Substitutions in a nanobody directed against a bacterial DNA-binding protein

The target was a bacterial DNA-binding protein with this sequence: MADTAKISDLLEALDRLSPRIPVQIDLWSVREIAAYLKRSDAVVRDRIVAIPDFPPAIRLPTASGIGRGQPLWKARDVIAWAENYQERD

The starting nanobody, numbered sequentially along its chain, was: DVQLVESGGGLVQPGGSLRLSCAYSGSISRNSIMDWYRQAPGKERELVAGIIRTPKTGADSTNYADSVKGRFTISRDSAKNTVYLQMNSLKPEDTAVYYCNALVFRRGGLQDYWGQGTQVTVSS

Modelled complex:
Amino acid sequence: MADTAKISDLLEALDRLSPRIPVQIDLWSVREIAAYLKRSDAVVRDRIVAIPDFPPAIRLPTASGIGRGQPLWKARDVIAWAENYQERD
Amino acid sequence: DVQLVESGGGLVQPGGSLRLSCAYSGSISRNSIMDWYRQAPGKERELVAGIIRTPKTGADSTNYADSVKGRFTISRDSAKNTVYLQMNSLKPEDTAVYYCNALVFRRGGLQDYWGQGTQVTVSS
Repeated sequence: MADTAKISDLLEALDRLSPRIPVQIDLWSVREIAAYLKRSDAVVRDRIVAIPDFPPAIRLPTASGIGRGQPLWKARDVIAWAENYQERD
Repeated sequence: DVQLVESGGGLVQPGGSLRLSCAYSGSISRNSIMDWYRQAPGKERELVAGIIRTPKTGADSTNYADSVKGRFTISRDSAKNTVYLQMNSLKPEDTAVYYCNALVFRRGGLQDYWGQGTQVTVSS
């Protein structure tokens, strides 16, 4: 039936079946935060993470030891933050 | 449901001023994020200014695009359910449809609400 699937697509699917990091210990980049909030990466980077009570970023050392890596955030903190803004209905 | 209605657009000469209003209906929490966006013909919609009241501090925080800093001021009158954009020293490149946006955190997820837009034209 679907015997034309590319080997690379299958390998990506198998990689995605790997165990996911539990959200309570996961670290999110701007991309994951944007996916969670259903906003663009640019809006998250420029608008959302600049909000005064948004959780603090974590910047891990680079493998070279020069400079700092891209900012990351604890997923559980981002979720808790967003839920503080939830409208009561 | 939440509804947003912009007003105050029009034709103005360079150097002039306009004040846009965004009246919102419905039960918008004081925690809502309120933004003004604009879209010129053939261009992507861009953020112009935003205002947010954070739940923990209760204080308003504002932000502006670099292209409008010092010329535009966003404000909120929660008693009137209205957000304003005061636009001074207008330039032809400010010509666009201006949209009010509310970003509301709901139980089912983060929800956008958009107004219909109001035209601002800066031309001699």

All structures and binding outcomes described here were predicted by computation, and none was measured.

Trial 1 changed Phe105 to Ile in the binder's CDR3, and the binder ended up with weaker predicted binding than the baseline, the best design so far. An aromatic ring had given way to a smaller, branched side chain. Neither design could be placed on the target with confidence, so no contact could explain the difference. The starting sequence remained the baseline.

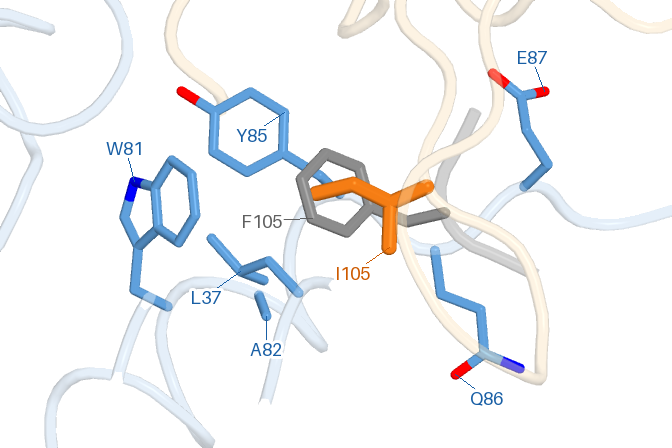
Phe105 to Ile near target Trp81, Tyr85 and Gln86, with the old side chain in gray, the new one in orange and target residues in blue. Dashes in these pictures mark polar contacts in a single prediction; a bond that most other predictions lack is treated as absent in the text.

Trial 2 combined Leu103 to Gln, Phe105 to Lys and Asp112 to Gln, all in CDR3. Engineered into the baseline, these substitutions loosened predicted binding. They removed two hydrophobic side chains and a negative charge, but the binder's placement was still uncertain and no single change could be blamed. None was kept.

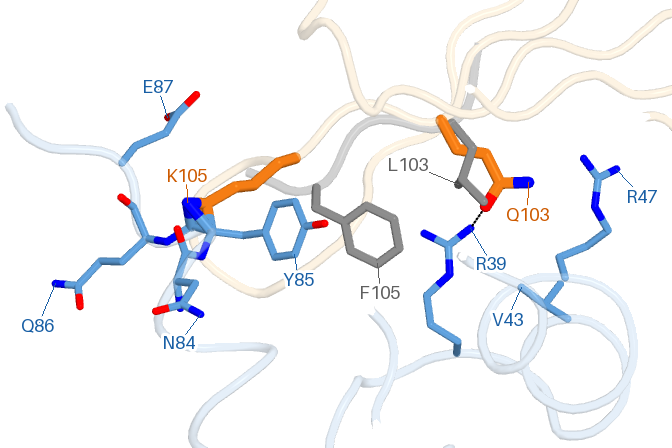
Phe105 to Lys and Leu103 to Gln near target Arg39, Val43, Arg47 and Tyr85, with the old binder laid onto the new pose.

Trial 3 changed Pro55 to Val in CDR2, which seemed to help binding in the prediction. A well-defined complex now emerged, in which Val55 rested against target Asn84 and Tyr85 and its backbone formed hydrogen bonds to target Asp53 and Tyr85. Proline restricts the backbone and has no amide hydrogen to donate, so valine may have freed the loop to make these bonds while still offering a compact hydrophobic side chain. This variant became the baseline.

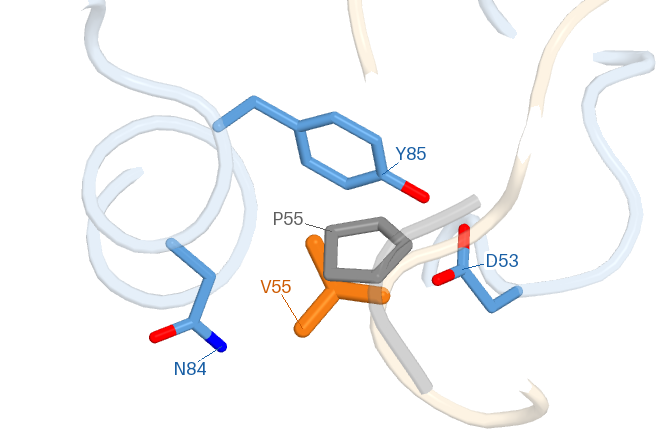
Pro55 to Val beside target Asp53, Asn84 and Tyr85.

Trial 4 changed Ile28 to Glu in CDR1, and predicted binding was greatly weakened relative to the baseline. Ile28 had only grazed target Glu87, yet the variant no longer docked reliably. The new carboxylate may have been repelled by that glutamate, or the isoleucine may have been supporting the shape of its own loop. Ile28 was retained.

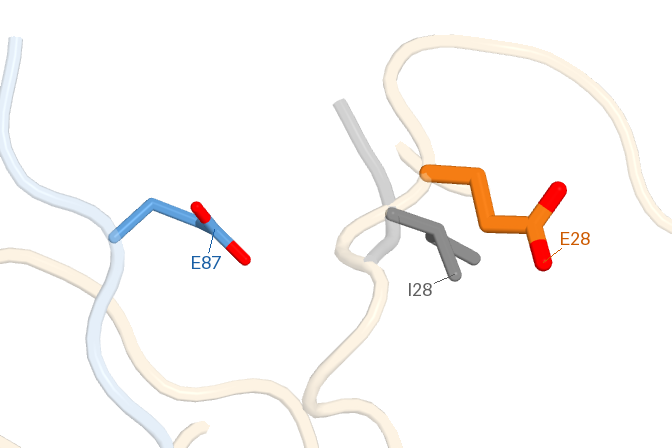
Ile28 to Glu near target Glu87.

In trial 5, Asn31 to His in CDR1, the binder ended up with better predicted binding. Asn31 had lain against target Tyr85, whereas the histidine touched both Tyr85 and Arg88. Its flat ring plausibly offered more surface to these aromatic and guanidinium groups. The surroundings shifted too: binder Ser29, Val104 and Phe105 gave up contacts with target Glu87, while Ser29 gained packing and a hydrogen bond with target Asp89 and Val55 reached target Arg88. His31 joined the baseline.

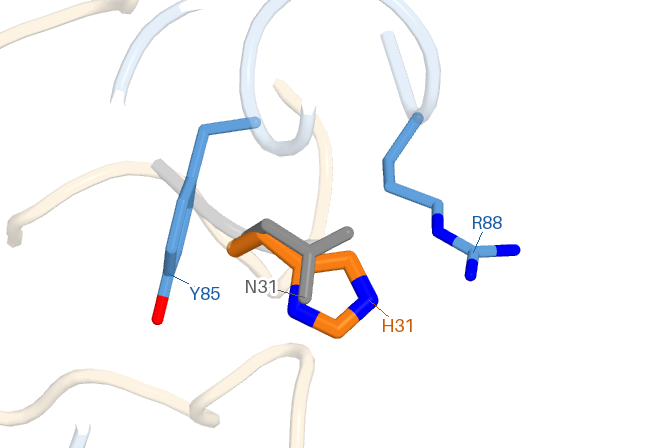
Asn31 to His beside target Tyr85 and Arg88.

Trial 6 combined Met34 to Glu in CDR1, Arg53 to Ile in CDR2 and Phe105 to Asn in CDR3. Introduced together, they loosened predicted binding severely, and no dependable pose remained. Binder Met34 and Arg53 had made only glancing contact with target Arg47 and Tyr85, respectively. Phe105 had nestled against Trp81, Tyr85 and Gln86 on a target helix, an aromatic patch that a small polar asparagine would be expected to cover poorly. That was one possible cause, but the trial could not separate the three substitutions. All were discarded.

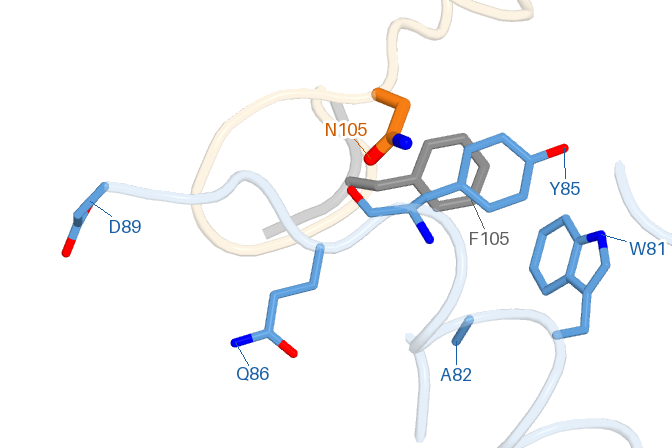
Phe105 to Asn near target Trp81, Ala82, Tyr85 and Gln86.

Trial 7 changed Asp35 to Ala in CDR1, which appeared to hurt modelled binding. The aspartate had packed against Arg47 on a target helix and formed a salt bridge with it, while the alanine scarcely reached it. Binder Tyr37 picked up a hydrogen bond to that arginine, Ser29 moved from target Asp89 to Glu87, and His31 lost touch with target Arg88. The new hydrogen bonds apparently did not make up for the missing charge pair, and Asp35 stayed.

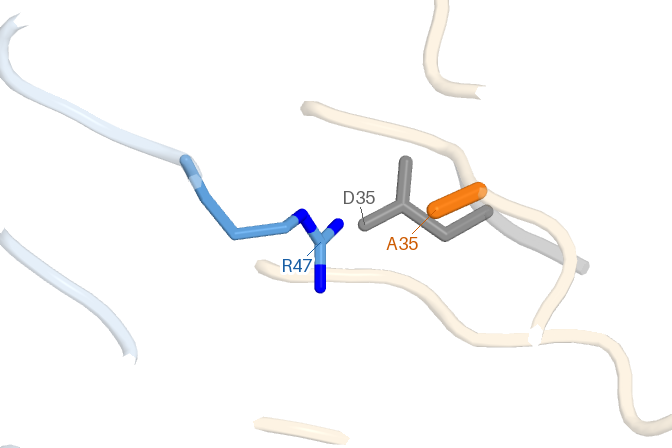
Asp35 to Ala opposite target Arg47.

Trial 8 changed Thr54 to Leu in CDR2, and predicted binding improved relative to the baseline. Both side chains lay against Pro52 and Asp53 in a target loop, so the gain involved no new partner. The larger, more hydrophobic leucine probably covered the proline ring more effectively. Binder Ser29 lost its hydrogen bond to target Asp89, which suggested that this bond was dispensable. Leu54 was carried forward.

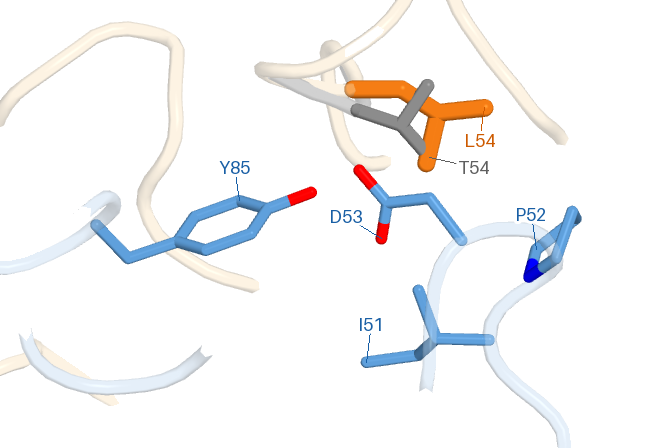
Thr54 to Leu near target Ile51, Pro52, Asp53 and Tyr85.

With Arg106 to Gly in CDR3, the substitution of trial 9, the binder was predicted to bind about as well as before. This position formed a hydrogen bond to target Gln86 through its backbone, and glycine kept that bond, so the long, charged side chain seemed to add little. A backbone hydrogen bond from binder Gly108 to target Lys38 disappeared without evident cost. The baseline kept Arg106.

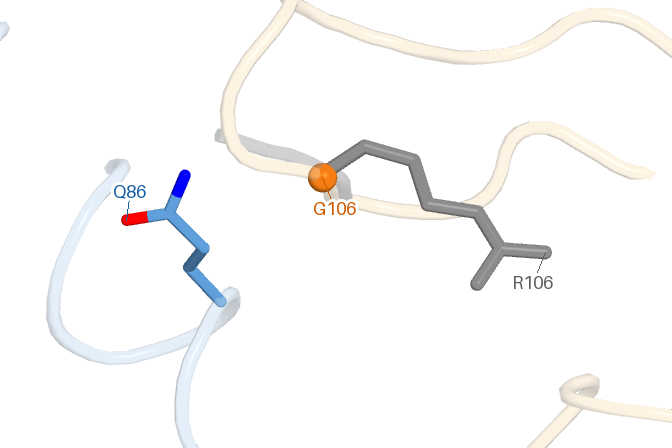
Arg106 to Gly beside target Gln86.

Trial 10 changed Asp35 to Glu. Built into the baseline, this substitution sharply loosened predicted binding, although the glutamate retained both the packing and the salt bridge with target Arg47. Binder Leu47 gained contact with that arginine and Phe105 with target Ala82, while binder Ile33 parted from target Ile51. These changes did not readily account for so large a loss, though the extra methylene may have pushed the neighboring surfaces out of register. Taken with the alanine result, this suggested that the position needed both a negative charge and the short reach of aspartate, which was retained.

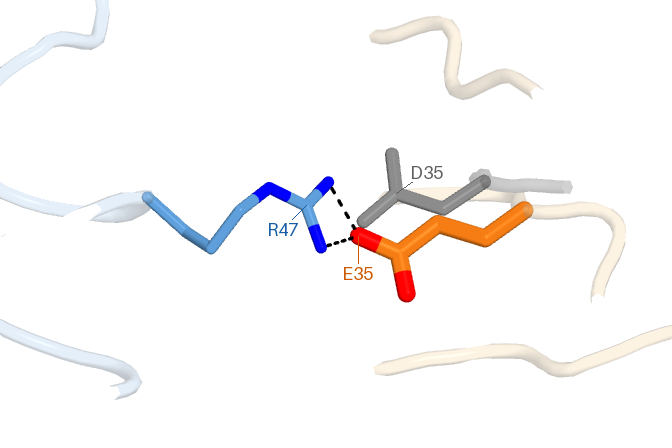
Asp35 to Glu opposite target Arg47.

Trial 11 combined His31 to Tyr, Leu54 to Ala and Leu110 to Val, which together seemed to hurt predicted binding badly. The variant had no trustworthy placement on the target. In the baseline, His31 had touched target Tyr85 and Arg88, and Leu54 had covered target Pro52 and Asp53. Leu110, in CDR3, had packed among target Leu37, Arg39 and Ile48, with a main-chain hydrogen bond to Leu37. Shortening the leucines could have left gaps, and tyrosine could have crowded the histidine's site, but these effects were not tested separately. The baseline stood.

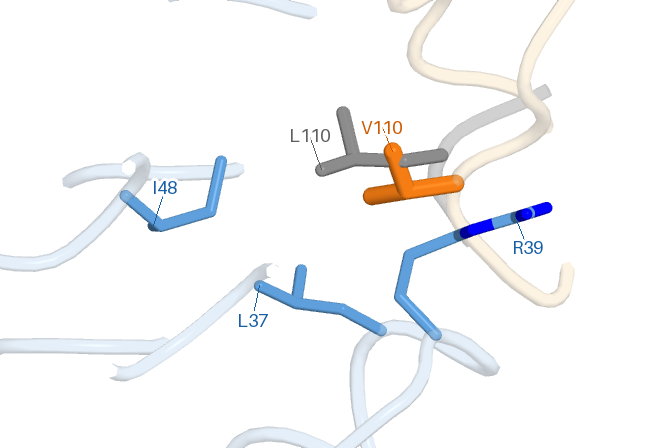
Leu110 to Val near target Leu37, Arg39 and Ile48, with the variant laid onto the earlier design's pose.

Trial 12 altered three consecutive CDR2 residues: Arg53 to Ser, Leu54 to Tyr and Val55 to Ala. Predicted binding was much weakened relative to the baseline, and the docking again became uncertain. Binder Arg53 had only brushed target Tyr85, but Leu54 had lain on target Pro52 and Asp53, and Val55 on target Asn84, Tyr85 and Arg88. A bulkier residue at 54 and a smaller one at 55 might have spoiled this fit, although the loss of the arginine could equally have been responsible. All three substitutions were dropped.

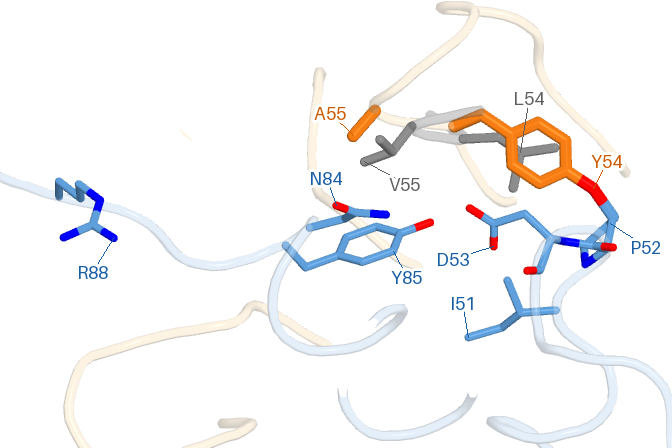
Leu54 to Tyr and Val55 to Ala near target Pro52, Asp53, Asn84, Tyr85 and Arg88.

In trial 13, Ser29 to Ile in CDR1, the binder ended up with roughly the same predicted binding. The serine had touched target Asp89, whereas the isoleucine just skimmed target Glu87. The backbones of binder Arg30, His31 and Ser32 gained hydrogen bonds to Glu87. In exchange, Phe105 and Arg106 lost their contacts with target Gln86, and Asp35 lost its packing against target Arg47. Gains and losses apparently balanced, as though the end of the target chain could be held in more than one way. Ser29 remained.

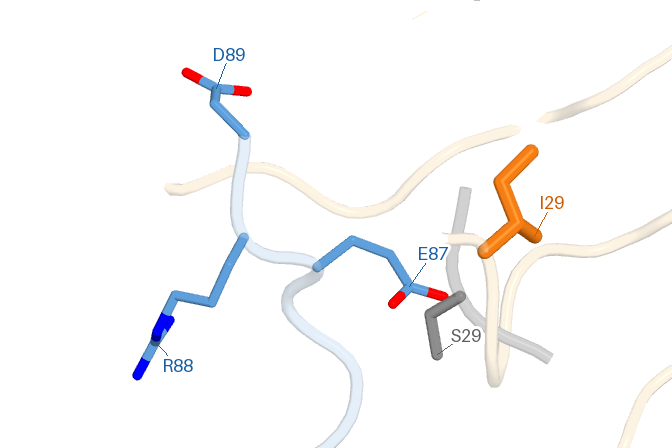
Ser29 to Ile near target Glu87, Arg88 and Asp89.

Trial 14 changed Arg53 to Ile in CDR2. Placed alone in the baseline, this substitution greatly loosened predicted binding and left no reliable pose. The arginine's marginal contact with target Tyr85 did not explain the result. It may have maintained the conformation of CDR2, or supplied favorable positive charge near an acidic part of the target. Trials 6 and 12 had also replaced this arginine, so their losses could not safely be attributed to their other substitutions. Arg53 was kept.

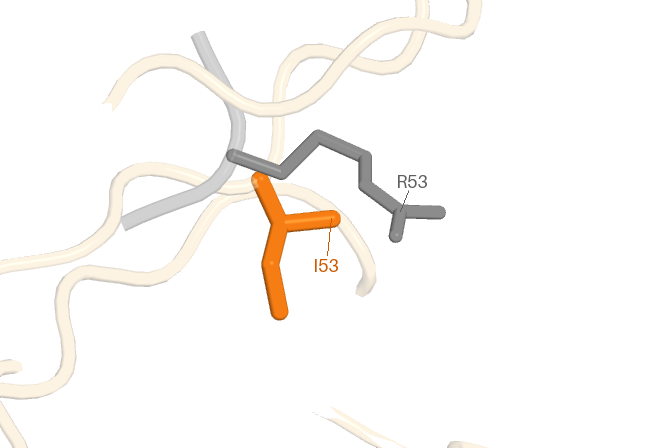
Arg53 to Ile in the binder, with no target residue close enough to be drawn.

Trial 15 combined Lys56 to Arg in CDR2 with Leu103 to Met and Gly108 to Asp in CDR3, and the set seemed to help predicted binding. Leu103 had made only slight contact with target Arg39, Val43 and Ile48, while the flexible, unbranched methionine settled against Val43. Arg56 preserved the lysine's packing and backbone hydrogen bond with target Asp53, and Asp108 preserved the glycine's backbone hydrogen bond to target Lys38. Better packing at 103 was a plausible contributor, as was a negative charge near the target's lysine, but none of the three was isolated. All entered the baseline.

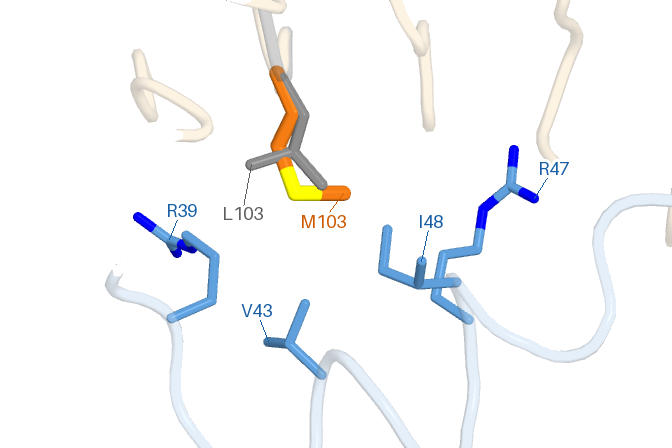
Leu103 to Met near target Arg39, Val43, Arg47 and Ile48.

Trial 16 changed Arg30 to Pro in CDR1, and predicted binding was essentially unchanged relative to the baseline. Neither residue made a lasting contact with the target, which probably explained the tolerance. Neighboring Ser29 regained its hydrogen bond to target Asp89 with no clear benefit, and the substitution was not adopted.

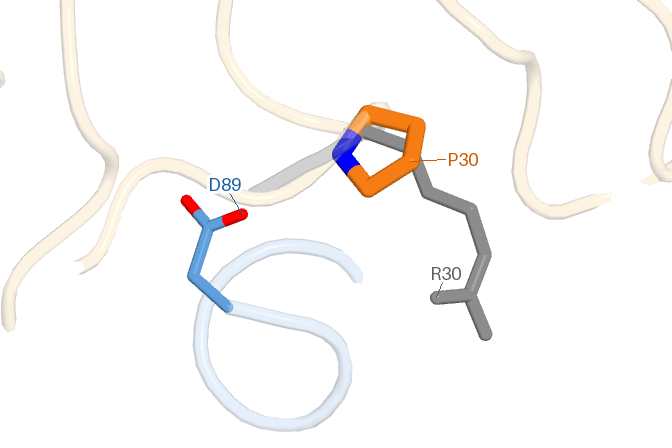
Arg30 to Pro near target Asp89.

The best design was therefore that of trial 15, which carried Asn31 to His, Thr54 to Leu, Pro55 to Val, Lys56 to Arg, Leu103 to Met and Gly108 to Asp. It was predicted to bind far better than the starting nanobody, through a confidently modelled interface. Its sequence was: DVQLVESGGGLVQPGGSLRLSCAYSGSISRHSIMDWYRQAPGKERELVAGIIRLVRTGADSTNYADSVKGRFTISRDSAKNTVYLQMNSLKPEDTAVYYCNAMVFRRDGLQDYWGQGTQVTVSS

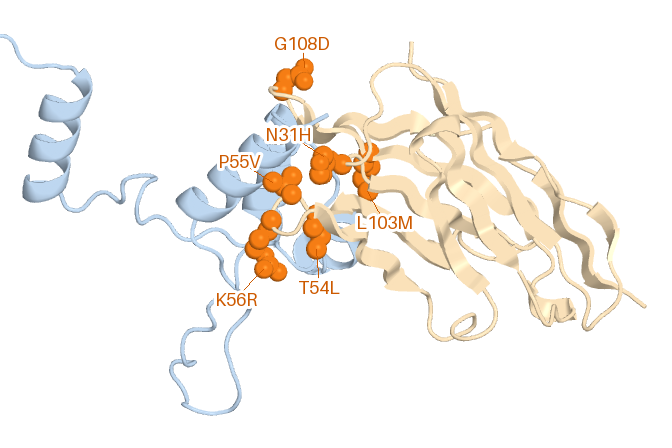
The whole final complex, with the target in pale blue, the binder in pale orange and the side chains that differ from the start as orange spheres.

The predictions favored a binder that surrounded target Tyr85 with rings and hydrophobic side chains: His31, Ile52, Val55 and Phe105, the last also reaching target Trp81. On the target loop from Ile51 to Asp53, they favored aliphatic packing from binder Ile33, Ile52 and Leu54, with backbone hydrogen bonding from Arg56. The target patch of Leu37, Val43 and Ile48 accommodated the hydrophobic Met103 and Leu110. Target Arg47 and Arg39 were paired with short acidic side chains, binder Asp35 and Asp112, although only the former was tested on its own. Binder positions 29, 30 and 106 tolerated the substitutions tried.

The predictions argued against proline at binder position 55, glutamate at 28, isoleucine at 105, and either removing or lengthening the acidic side chain at 35. They also favored keeping binder Arg53, even though it hardly met the target.